# Design review: a minibinder against a DUF1330 protein

The target is a DUF1330 domain-containing protein from Planctomycetota: MIVVLNLFDIVPGKQKEYAEYLRRVQPILDRYGAKVLLYGRTRQVYMGGCTQEYCGLIGYRELDDLRKLSHDPEFAAIRPLRDDSTTNYVLTAIEGFPTMNDAAEYLEGL

The starting design is an 81-residue minibinder: SDELYEEAARAAARRSPADLIRAGLAVGRRHLPKRPERLRQFEELLERYAGDHAALFEAAWDFLAYNVGIEGTREFLAELQ

Computed backbone of the complex, before any changes:
Amino acid sequence: MIVVLNLFDIVPGKQKEYAEYLRRVQPILDRYGAKVLLYGRTRQVYMGGCTQEYCGLIGYRELDDLRKLSHDPEFAAIRPLRDDSTTNYVLTAIEGFPTMNDAAEYLEGL
Amino acid sequence: SDELYEEAARAAARRSPADLIRAGLAVGRRHLPKRPERLRQFEELLERYAGDHAALFEAAWDFLAYNVGIEGTREFLAELQ
């Protein structure tokens, strides 16, 4: 599974535009088998330099599904709603290990 | 989709890393003239992967696909041919 990490701020005064993006993007994500794993607000920073107020974790079966989404004309039509309402945006695809033991075995084999 | 990606990958294999960077930035600047932070992120991404040709191609492709869409990836292929 691929998890796409979204970290971002909302441009002051554009909260309604971003909310509209969220409503319109959900059925598009559904077509590509994407799953919203978590969507939330930063509650507290304990360490590191993460300054973004919002986080979204979107799961995909594989990276190719994200690439197909990126070419979807309905997604293209709403991209400005997100791009104009957000700033300080981080987008990173993460390859997940099934368990902590699997991750440990991977690291031990380096 | 897959055919466009594979054709672009084949074209990129015949190009230097410098050519990939120039092609990617040419397309990015054409489509994102009002998003300088996004273009700076793109420049930094390309510099990060400049020493790994396959990773550089994927970074350029995925950035343009996500931030521009199919027009970006089609134009990227055209720049590489």
């Amino acid at each position: 599974m691929i998890v796409v990490l979204n970290l971002f701020d909302i441009v002051p005064g554009k909260q309604k535009e971003y909310a509209e993006y969220l409503r319109r993007v959900q059925p598009i994500l559904d077509r590509y088998g994407a799953k919203v794993l978590l969507y939330g607000r930063t509650r507290q920073v304990y360490m590191g330099g993460c300054t973004q107020e919002y986080c979204g974790l979107i799961g995909y079966r594989e990276l190719d599904d994200l690439r197909k989404l990126s070419h979807d004309p309905e997604f293209a039509a709403i991209r400005p709603l997100r791009d104009d309402s957000t700033t300080n945006y981080v987008l990173t695809a993460i390859e997940g290990f099934p368990t902590m033991n699997d991750a440990a075995e991977y690291l031990e084999g380096l | 989709s897959d055919e466009l990606y594979e054709e672009a990958a084949r074209a990129a294999a015949r190009r230097s890393p410098a050519d990939l960077i120039r092609a990617g930035l040419a397309v990015g600047r054409r489509h994102l003239p009002k998003r300088p932070e996004r273009l700076r992120q793109f420049e930094e991404l390309l510099e990060r992967y400049a020493g790994d040709h396959a990773a550089l191609f994927e970074a350029a492709w995925d950035f343009l696909a996500y931030n521009v869409g199919i027009e970006g990836t089609r134009e990227f292929l055209a720049e590489l041919q």

The site on the target is mostly helical. One stretch carries D64, L66, R67, S70 and H71, and another presents F75, the basic R79 and R82, and the acidic D83 and D84. Loop residues T87 to Y89 and strand residue L91 extend the surface.

All structures and effects on binding described here are computed predictions, not measurements. Each trial is compared with the baseline, the best design up to that point.

## Charged contacts at target R67, D83 and D84

Trial 1 is E58M, and the predicted call is worse. On binder helix 4, E58 only brushes target R67, while methionine brushes both L63 and R67. Removing a negative charge near the arginine probably costs more than this marginal contact returns.

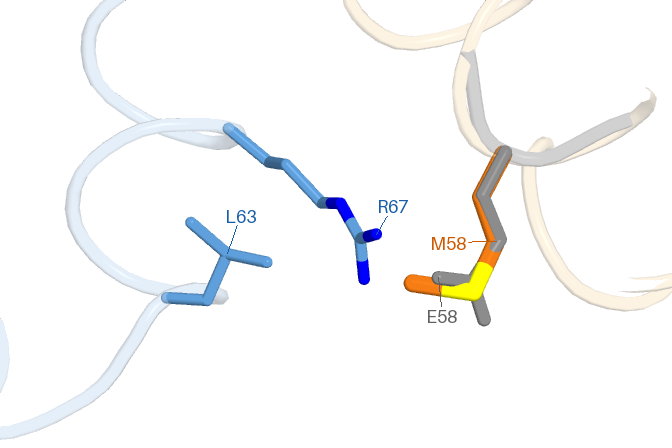
E58M near target L63 and R67, with the old side chain gray, the new one orange and target residues blue. The close-ups each come from a single predicted structure, whose polar contacts are dashed; only those that persist from model to model count as bonds in the text.

In trial 2, R35E appears in the model to leave the binder far worse at binding. The binder's loop residue R35 lies against target D83, hydrogen-bonds to its backbone and forms a salt bridge with D84. The variant cannot be placed reliably on the target, plausibly because glutamate repels this acidic pair.

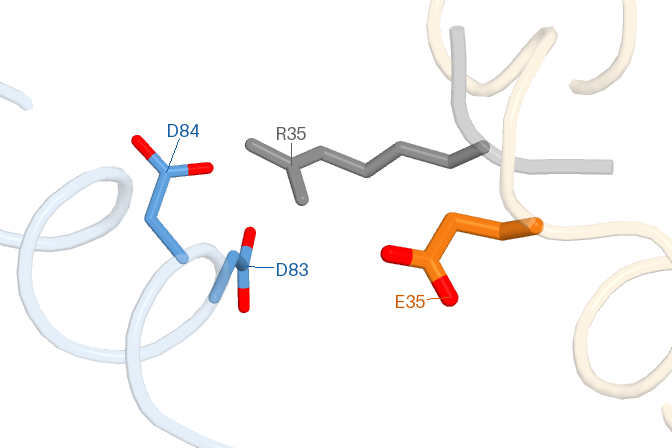
R35E beside target D83 and D84.

## The target helix bearing R67 and H71

The trial 3 variant, with E58D, D62Q and I70A, is predicted to bind less tightly than the baseline. Binder position 62 trades its salt bridge with target R67 for packing against L66 and a hydrogen bond to S70. The shorter binder D58 has no stable contact, and A70 only grazes target H71, where isoleucine packs. Elsewhere, binder W61 settles against target R67, while binder Y66 leaves target L66. The substitutions cannot be judged separately.

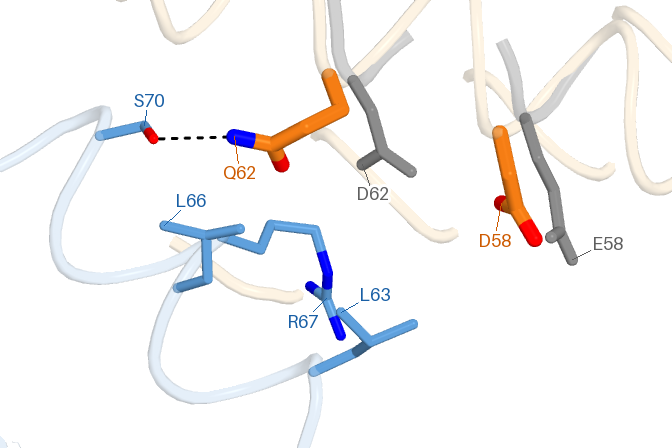
D62Q and E58D with target L63, L66, R67 and S70.

Per the calculation, I70H in trial 4 appears to compromise binding severely. I70, on binder helix 5, rests against target H71, whereas histidine yields no dependable bound arrangement. An aliphatic side chain may suit this spot better than a polar ring.

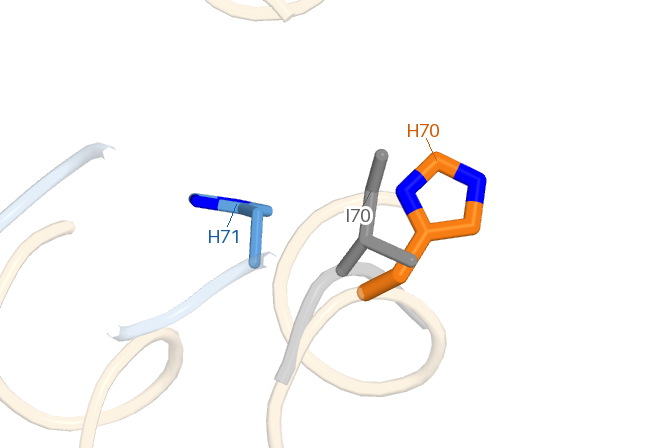
I70H next to target H71.

The bottom line on Y5F, trial 5, is improved predicted binding. Either ring, projecting from binder helix 1, lies against target R67, so the contacts do not explain the benefit of removing the hydroxyl. Y5F enters the baseline.

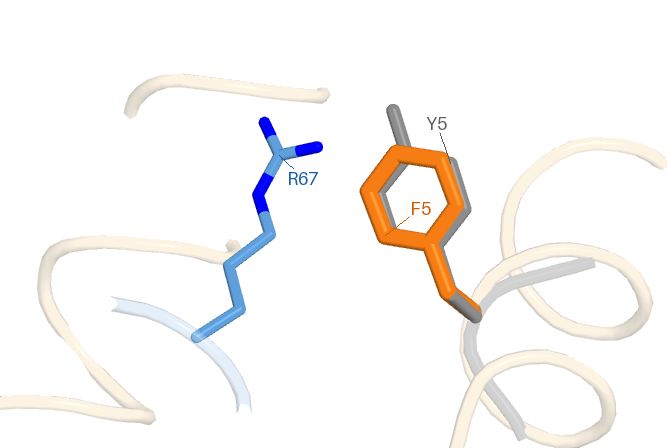
Y5F next to target R67.

With W61F in trial 6, the complex is expected to form about as readily as before. On binder helix 4, tryptophan skims target R67 and H71, while the smaller phenylalanine packs against H71. The closer contact brings no clear gain, and the baseline keeps W61.

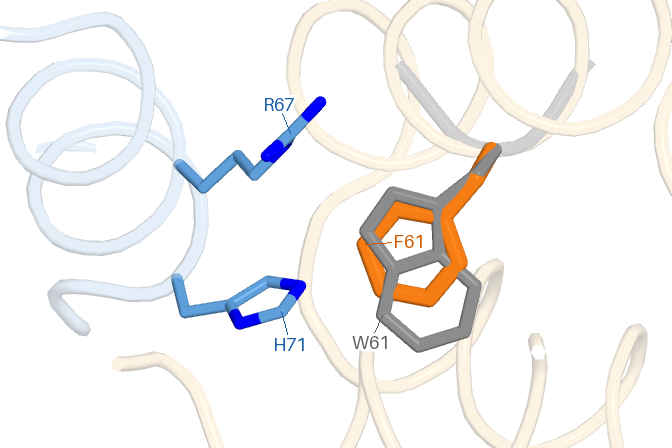
W61F with target R67 and H71.

## The acidic patch and binder helix 4

Trial 7 combines D2E, R35F and R38N, and the computed call is far worse. Binder position 2 remains an acid close to target D64. Neither binder F35 nor N38 holds a lasting contact, so the salt bridges to target D84 and D83 disappear, and the binder shifts. Losing those links probably outweighs any relief of repulsion between binder R38 and target R82.

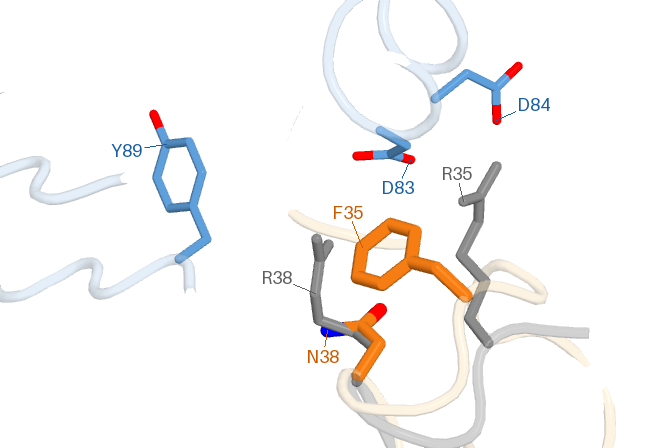
R38N and R35F with target D83, D84 and Y89.

In trial 8, F5Y, R38S and A65P appear to leave the modelled binder far worse at binding. No trustworthy placement emerges, and each substitution is suspect. F5Y reverses an earlier gain, and R38S removes the partner of target D83. Proline may distort binder helix 4 where A65 lightly meets target S70, H71 and R79.

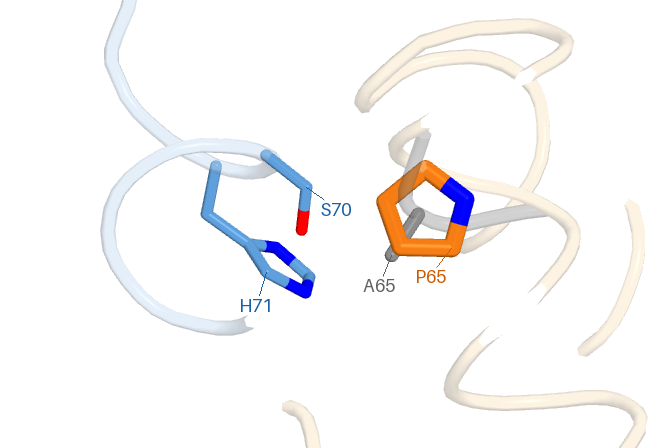
A65P near target S70 and H71.

The trial 9 variant, carrying E37M, A65V and N67R, is predicted to bind far less tightly than the baseline. The original binder residues make only glancing contacts: E37 with target T87 and N88, A65 with S70, H71 and R79, and N67 with R79. The variant's position is unresolved. Branched valine might crowd the interface, or the new arginine might repel target R79.

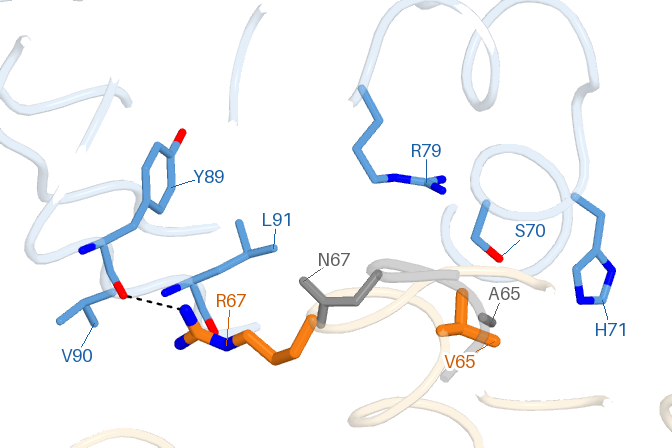
N67R and A65V with target S70, H71, R79, Y89, V90 and L91.

By the same calculation, N67S in trial 10 appears to weaken binding. Binder N67 grazes target R79, and serine grazes both R79 and D83. Such faint contacts offer no clear reason for the loss.

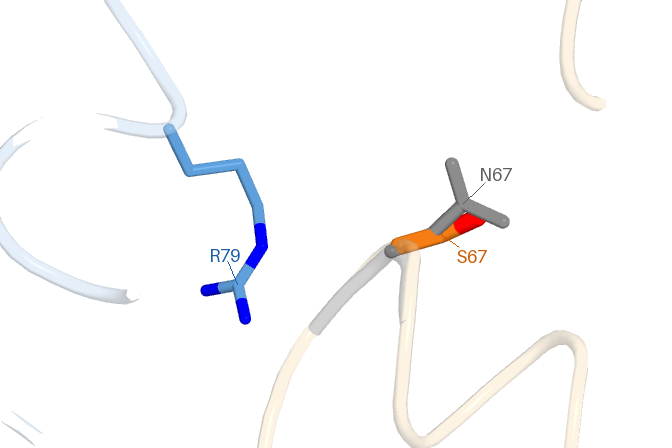
N67S beside target R79.

For E58D, A65M and V68A in trial 11, the bottom line is much poorer predicted binding. In the current baseline, binder E58 forms a salt bridge with target R67, and binder V68 has a backbone hydrogen bond to target R79. The variant has no reliable placement. Aspartate may fall short of the arginine, methionine may be too large for position 65, and alanine removes nonpolar bulk at 68.

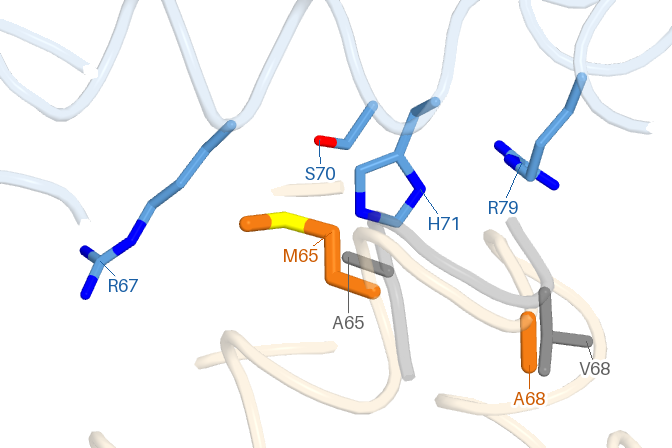
A65M and V68A with target R67, S70, H71 and R79.

With R35Y, W61F and N67F in trial 12, the complex is expected to form more readily. Binder Y35 keeps the packing against target D83 and replaces the salt bridge to D84 with a hydrogen bond. Binder F61 meets target H71, and binder F67 reaches the hydrophobic target L91. Binder R38 also no longer sits close to the like-charged target R82. Since W61F alone is about neutral, the gain may come from position 35, position 67 or the combination. All three substitutions join the baseline.

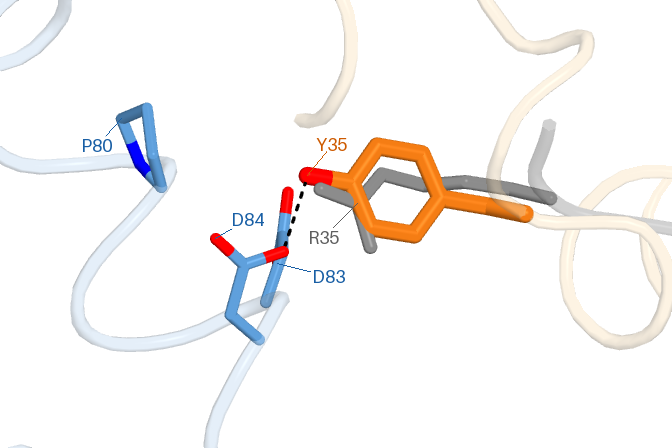
R35Y with target P80, D83 and D84.

Trial 13 makes S1V, Y35L and F67M, and the predicted call is far worse. Binder L35 still lies against target D83, but its side chain cannot hydrogen-bond to D84. Binder M67 gives up target L91 and merely skirts R79, R82 and D83. These losses probably dominate, although binder V1 adds a faint touch on target K68 and binder R38 gains a hydrogen bond to target T86.

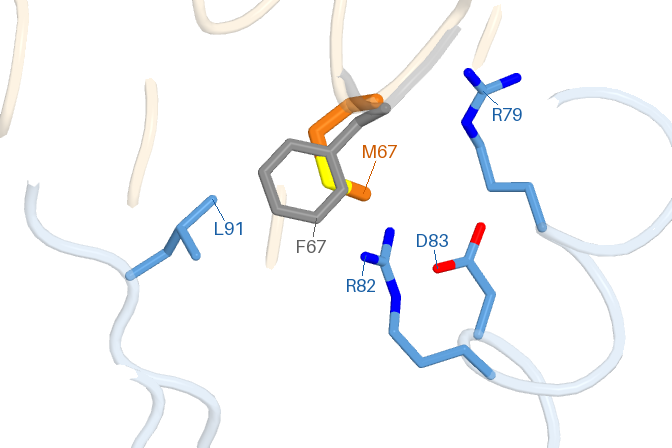
F67M with target R79, R82, D83 and L91.

## Around target H71 and the T87 to Y89 loop

In trial 14, F5I, E37D and F61L appear to leave the binder far worse at binding in the model. Binder I5 packs against target R67 and H71, but binder L61 loses H71 and only brushes R67. Shortening binder E37 removes the hydrogen bond it now makes to target T87. The missing rings, the shorter acid or both could be responsible.

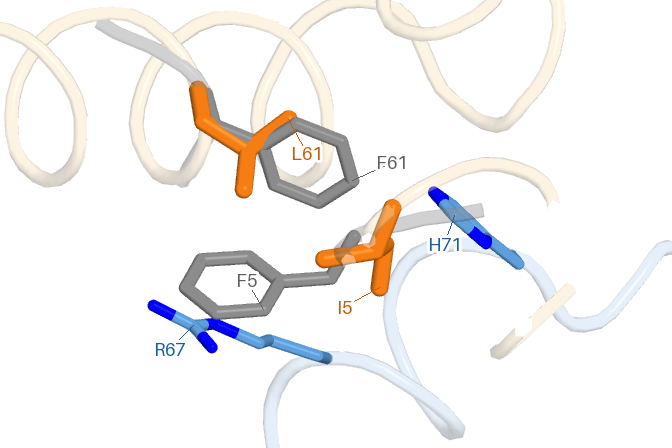
F5I and F61L with target R67 and H71.

The trial 15 variant, with D2F, Y35H and F67L, is computed to bind far less tightly than the baseline. Binder position 2 exchanges hydrogen bonds with target D64 and H71 for packing against R67, K68 and H71. Binder H35 keeps target D83 but loses the bond to D84, and binder L67 misses target L91. New hydrogen bonds, from binder R38 to target T86 and a backbone one from binder Y66 to target R82, do not compensate. The echo of trial 13 suggests that the D84 or L91 contact matters, though neither is isolated.

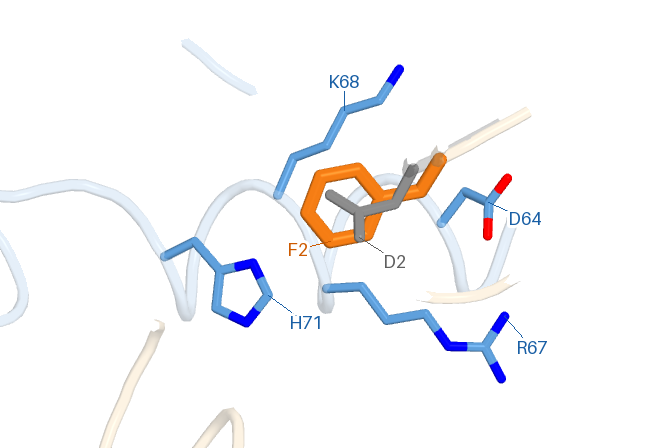
D2F with target D64, R67, K68 and H71.

Per the prediction, Q41V, V68M and I70V in trial 16 appear to compromise binding. Valine at binder position 41 cannot make glutamine's hydrogen bond to the backbone of target Y89. Binder M68 loses the backbone bond to target R79, and binder Y35 loses its bond to target D84. Binder V70 still rests against target H71, so the lost polar contacts seem the likelier cause.

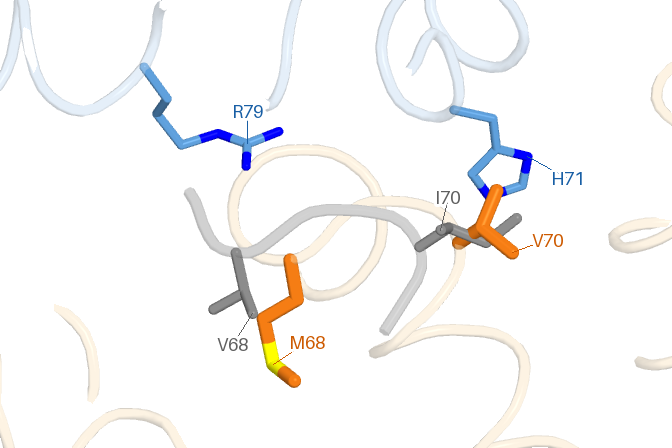
I70V and V68M with target H71 and R79.

## The whole interface

The best design is that of trial 12, carrying Y5F, R35Y, W61F and N67F, and it is predicted to bind far better than the start, with a confidently modelled interface.

Its sequence is: SDELFEEAARAAARRSPADLIRAGLAVGRRHLPKYPERLRQFEELLERYAGDHAALFEAAFDFLAYFVGIEGTREFLAELQ

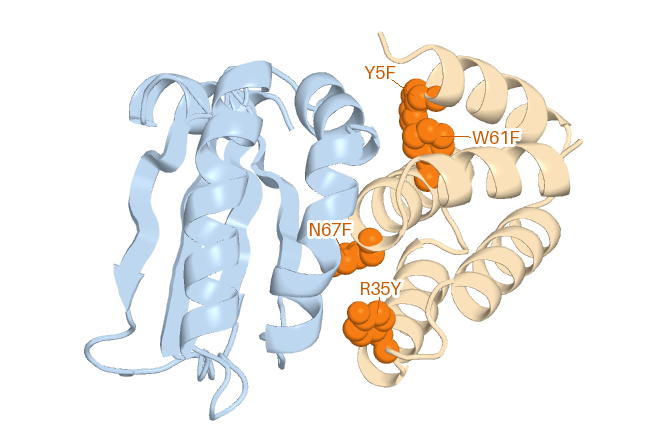
The final complex, with the target pale blue, the binder pale orange and side chains that differ from the start as orange spheres.

The predictions favor aromatic packing supported by specific polar contacts. Binder Y66, never substituted, lies against target L66, F75, R82 and L91 and hydrogen-bonds to R79 and R82, while binder F67 adds packing on L91. Target R67 is best served by phenylalanine at binder position 5 and by the acids E58 and D62. Target H71 is surrounded by binder L4, F61, I70 and T73, with hydrogen bonds from D2 and T73.

At target D83 and D84, the models favor a residue at binder position 35 that both packs and donates a hydrogen bond, such as tyrosine or arginine, alongside the R38 salt bridge. Long polar side chains at binder positions 37 and 41 reach target T87 and Y89.

The predictions argue against glutamate at binder position 35, methionine at 58, serine at 67 and histidine at 70. On the weaker evidence of combined substitutions, they also discourage proline or larger side chains at 65, and swapping the rings at 5, 35, 61 and 67 for aliphatic side chains.